# Fitting a minibinder to H+-ATPase subunit E

The starting design is an 81-residue minibinder that lays its first two helices against a mostly helical surface of the archaeal/vacuolar-type H+-ATPase subunit E from Spirochaetaceae. Every structure and binding outcome here comes from computation rather than experiment.

Target sequence: MDIQLKELIDKIKQDGVSTAEAQAQQIASDAEAKARQIVEQAQAEAARIKQSAQAEADKFTQAGTAAVQQAARDVLLQTQNKLEKIFAAVVNDQVNEAFTPQILEKAVVSLMQNWQGRPVEDLSLQIADDQYAKAEAPLKKALADHVKRGLTVQPSDKVSAGFRIGEKDGSSFYEISADSLGELLASRVNAALGEIIKNAAAQA

Starting design: SSESEEKEEKLYKNLALTFLLKVVTDEFVEIKEEEDNDPALLIKLAQIALNLMEKIKDFDNEIVKEIMKKYYDELEEVVNS

Predicted structure:
């Protein structure tokens, strides 16, 4: 009885110590698992925050770059448009200054001496009204053979500072006037300006 | 200053006329080299170029000097031939 009771008491003490050690180990294991879970959740949250911040920074940089590029294009287009207006005025002034009755005569005579088209008898030469009085006599003298063959020389209010040559019924014509040459030169100036601005923008 | 603004305006005018001279002479050369060129158009372009050269003859600019040296005699011949 005494030996069996001592063994039972020793077993109860050993079971009590083993149970306490198992509970302590479980508490420690649960604390470590919770700590790992907290750290893993914190690291995952930090990674999401970092990734979101990088994506937002990239989006902001891309939007800012696009806005600057658009503003630069708008300035270049506005500058080009203003320069085109300035040069249109300059071209108009220079063309009208150069279209004297003397130059009109030389241009018409040169054209008619090299004429390769409809028969002269079917043609009408139209001179701008403001130049006709000074140009009529010299032109009719220089083109005497053409006038003899049926070329008509007449004023027109439809031609600015220059001439028009074409069929008497007006179905087709060739025009060199302040308006027609002004349009040609303005087009060439605008093409040249566009090229300069394009090249300057590419090289910046 | 009013004097400084006037000098700037004259400079810009001379630069604009120089640019137009370059455009007109380039157009003249392009058309003159065409096999079936337009003599009336060449005379008008040549006269515009000569008028521009006269307006800017005193403008100290290398582009003006080069264009005048290269093209003046040819332009005069076209107008006065």

On binder helix 1, F19 nestles among target F87, A192, L193 and I196, L20 meets target V91 and Q94, and E27 forms a salt bridge with target R188. In the following loop, D38 hydrogen-bonds to target Y174. On helix 2, K44 lies across target F99, I103, A107 and I176, while K55 pairs with target E97.

Each step mutates the binder and is compared with the current lead, the best design so far.

## Step 1

Do L20W and L41E together strengthen, weaken or preserve binding?

They weaken it greatly, by this estimate, and are dropped. L20 rests on target V91 and Q94, and L41 on target L184, but the variant has no reliable placement. A bulky indole may crowd the first site, or a carboxylate may suit the second poorly.

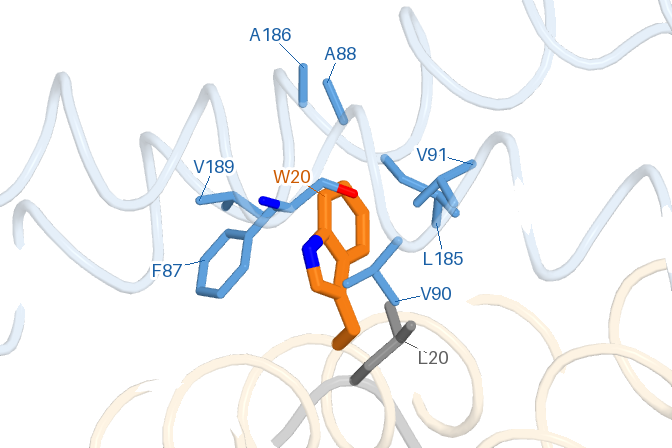
L20W near target F87, V91 and L185, with the old side chain gray, the new one orange and target residues blue. The close-ups each come from a single predicted structure, whose polar contacts are dashed; the text counts only contacts that most of the models share.

## Step 2

How would you describe the impact of A40P and L52I on binding?

Positive, by the prediction, and this becomes the current lead. A40 contacts only target A107, whereas P40 also reaches L111 and I176. Proline is often tolerated at a helix's start, and its ring plausibly fills this hydrophobic corner. I52 keeps leucine's contact with target Q94, to which binder K55 now hydrogen-bonds. Either mutation could supply the gain.

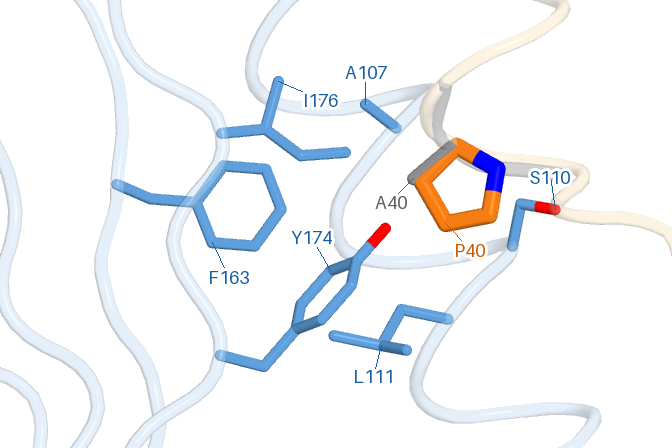
A40P beside target A107, L111 and I176.

## Step 3

What happens to binding with A16Y and P39V?

It is predicted to go up, and both join the current lead. On helix 1, Y16 keeps alanine's contact with target F87 and adds I86. Binder position 39 only grazes target S110 before and after. Wider hydrophobic coverage by the ring is a reasonable explanation, though the pair is not separated.

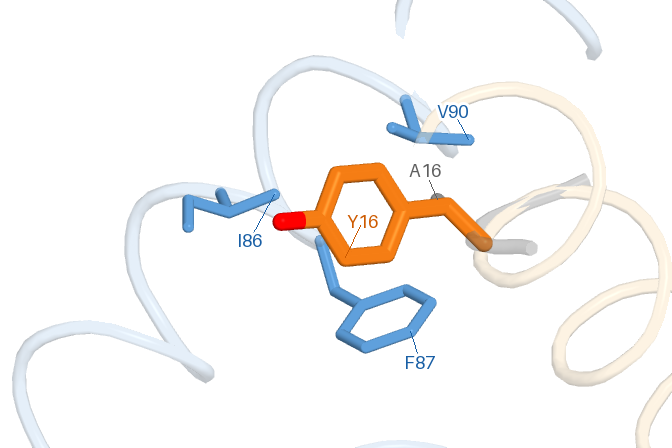
A16Y beside target I86, F87 and V90.

## Step 4

Do L45Y and Q47E compromise binding?

Yes, predicted binding is compromised, so neither stays. Y45 presses on target L181 and L185, which leucine only brushes in the current lead. E47 retains glutamine's contacts with target A98 and I103. The contacts alone don't explain the decline, though burying a hydroxyl or a charge against nonpolar residues may be costly.

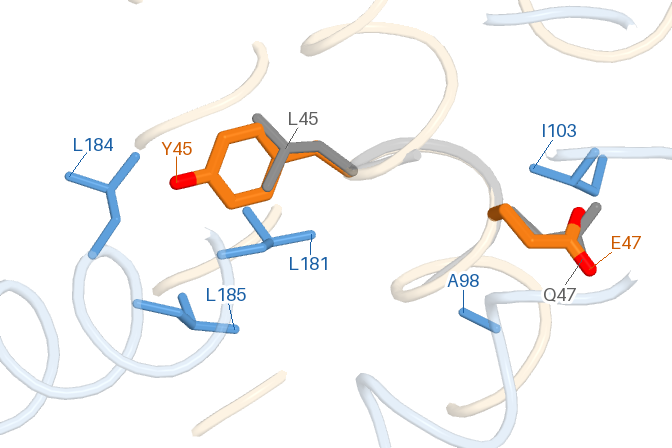
Q47E and L45Y with target A98, I103, L181 and L185.

## Step 5

What is your best estimate for L20A with L45P?

Binding is computed to weaken sharply, and the current lead stands. L20 touches target V90, V91 and Q94, and L45 skims target L181 and L185; the variant cannot be placed confidently. Alanine may leave a gap, while proline may distort helix 2.

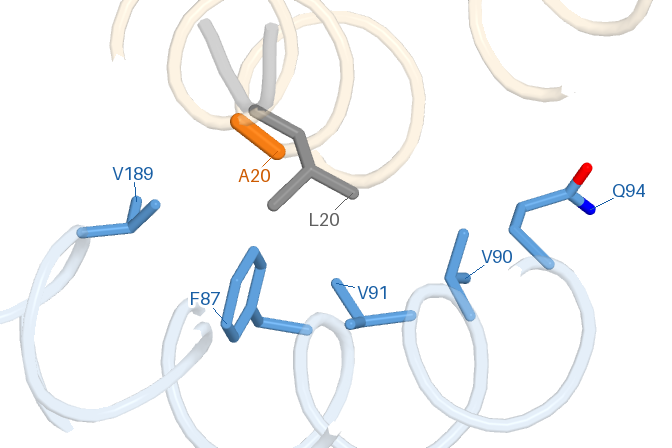
L20A near target V90, V91 and Q94.

## Step 6

What impact do K44V and I52T have on binding?

A negligible one, as modelled, and they are not kept. V44 retains lysine's contacts with target F99 and I176 but loses I103, while T52 hardly reaches isoleucine's partner, target Q94. Helix 1 also trades some contacts. Removing a charge from a hydrophobic patch may offset the reduced reach.

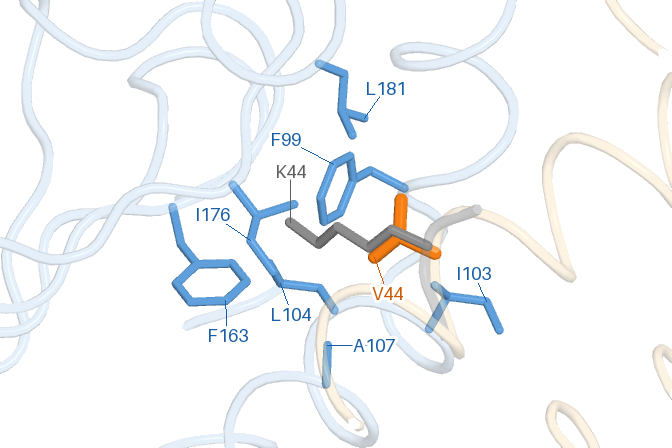
K44V among target F99, I103 and I176.

## Step 7

What happens to binding in the variant with I43Y and I52S?

It is expected to fall steeply, so the pair is discarded. I43 leans on target K106 and I52 on target Q94, but no dependable arrangement emerges after mutation. Tyrosine may be too large, or serine too small and too weak a helix former.

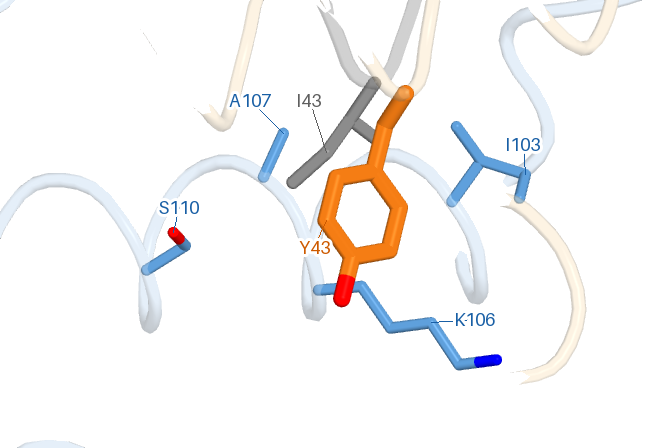
I43Y near target I103, K106 and S110.

## Step 8

Is binding compromised by F19I and I52W?

Yes, severely in the prediction, and the current lead holds. The variant's position on the target is uncertain. Branched isoleucine may fit poorly where F19 spans target F87, A192, L193 and I196, and tryptophan may crowd I52's spot beside target Q94.

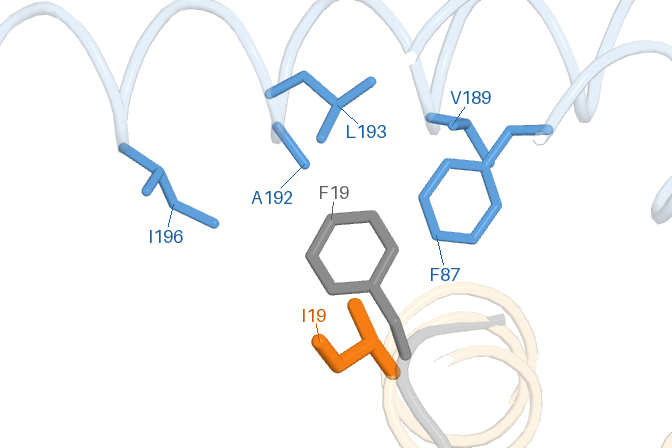
F19I, laid onto the earlier design's pose, among target F87, A192, L193 and I196.

## Step 9

Would you expect F19Y and L20M to strengthen, weaken or preserve binding?

They weaken it greatly, by this estimate, and are left behind. Both look conservative, yet no trustworthy complex results. Tyrosine may push a hydroxyl into F19's nonpolar pocket, and flexible methionine may cover target V90 and V91 less snugly than leucine.

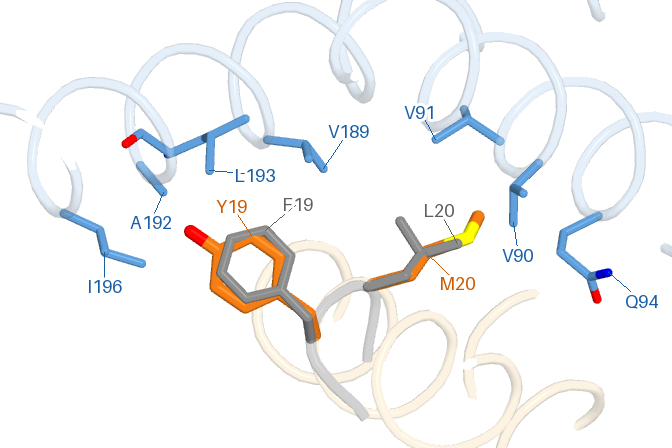
F19Y and L20M with target V90, V91, L193 and I196.

## Step 10

How would you describe the impact of L17A?

Strongly negative for predicted binding, so leucine stays. In the current lead, L17 on helix 1 rests against target Q94; with alanine, the binder has no convincing placement. This lone mutation suggests that a modest contact can understate a residue's importance, perhaps because leucine also supports the binder's own fold.

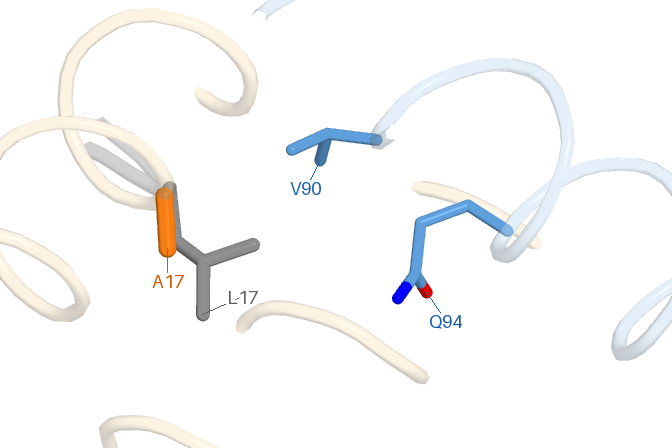
L17A beside target V90 and Q94.

## Step 11

What happens to binding in the K44M variant?

It is predicted to go up, and M44 enters the current lead. Methionine keeps lysine's contacts with target F99 and I103, gives up I176, and gains A98 and L181. Binder L41 also settles against target L184. Similar length without a charge probably suits this hydrophobic patch.

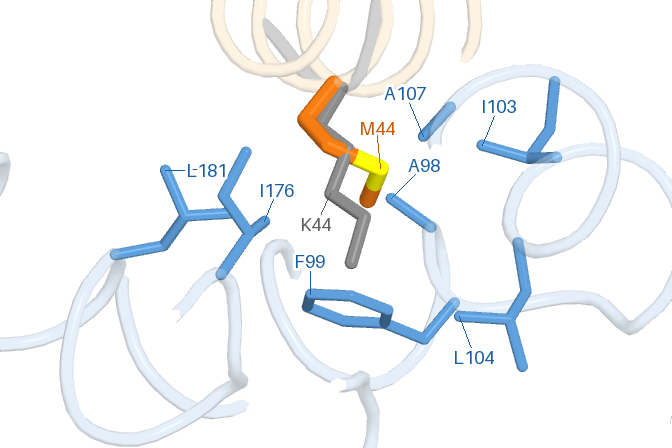
K44M among target A98, F99, I103 and L181.

## Step 12

Can you tell whether F19M and I48V compromise binding?

They do, as computed, and neither is carried forward. M19 keeps the ring's contacts with target F87, A192 and L193 but misses I196. Shortening I48 on helix 2 preserves contact with target A98 but loses V95, and binder M44 leaves target L181. Thinner hydrophobic packing is the likely cause.

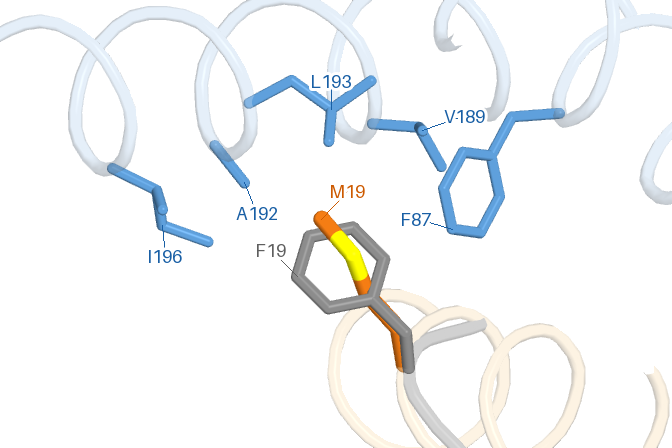
F19M among target F87, L193 and I196.

## Step 13

Do N51E and N80M strengthen, weaken or preserve binding?

They preserve it, by this estimate, leaving the current lead unchanged. On helix 2, N51 only brushes target E97 and A98. E51 contacts both and hydrogen-bonds to the A98 backbone, but repulsion from E97 may cancel any benefit. On helix 3, position 80 scarcely meets target K106 either way.

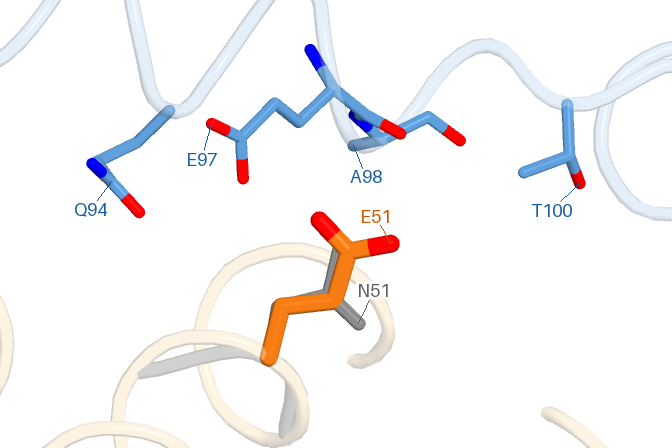
N51E beside target E97 and A98.

## Step 14

What is the impact of P40A and M44P on binding?

Negligible, by the prediction, so P40 and M44 remain. A40 keeps target A107 and L111 but loses I176; P44 keeps target F99 and L181 but loses A98 and I103. New contacts may compensate: binder I43 meets target I103, binder L45 meets target L181, and binder N80 hydrogen-bonds to target K106.

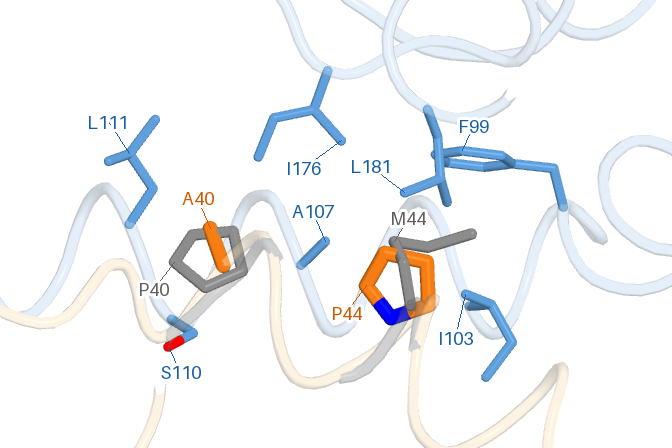
M44P and P40A with target F99, A107, L111 and L181.

## Step 15

What happens to binding with F19I and L20W?

It is predicted to drop sharply, and both are rejected. Of F19's partners, I19 retains only target I196. W20 keeps target V91 and Q94, exchanging V90 for F87 and L185, while binder L17 loses target Q94. The indole's wider reach may disturb helix 1, or simply fail to repay the underfilled pocket.

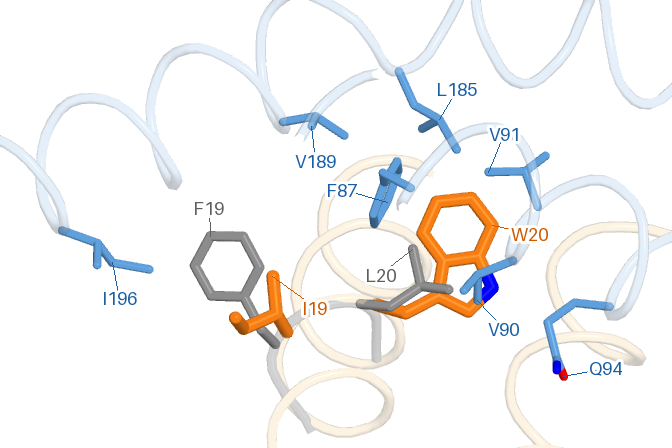
L20W and F19I with target F87, V91, L185 and I196.

## The resulting design

The best design comes from step 11 and carries A16Y, P39V, A40P, K44M and L52I. Its predicted binding is far better than the start's, with a confidently modelled interface.

Final sequence: SSESEEKEEKLYKNLYLTFLLKVVTDEFVEIKEEEDNDVPLLIMLAQIALNIMEKIKDFDNEIVKEIMKKYYDELEEVVNS

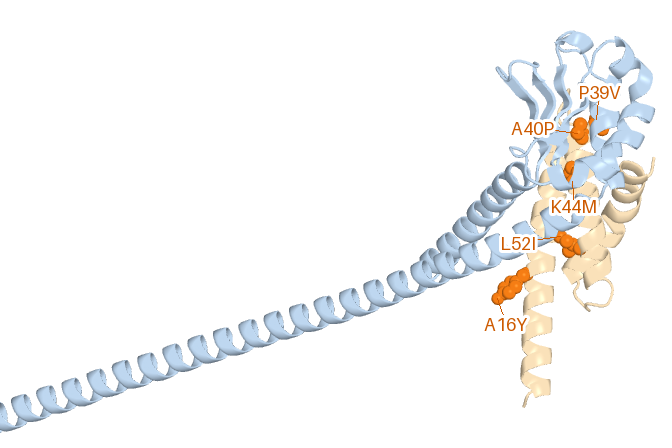
The whole final complex, with the target pale blue, the binder pale orange and side chains that differ from the start as orange spheres.

## What this target wants

On binder helix 1, the predictions favor leucine at 17, phenylalanine at 19 and leucine at 20. Every variant altering these fares worse, although 19 and 20 change only in double mutants. Tyrosine at 16, introduced with V39, extends coverage to target I86.

On helix 2, the clearest preference is long, uncharged methionine at 44. Proline at 40 and isoleucine at 52 are favored as a pair, alongside retained hydrophobic residues at 41, 43, 45 and 48. Binder E27, D38 and K55 supply polar links to target R188, Y174 and E97, though their importance is untested.

The predictions argue against trimming binder L17 or reshaping F19 and L20. More tentatively, they discourage acids at 41 and 47, proline or tyrosine at 45, and very small or very bulky side chains at 52.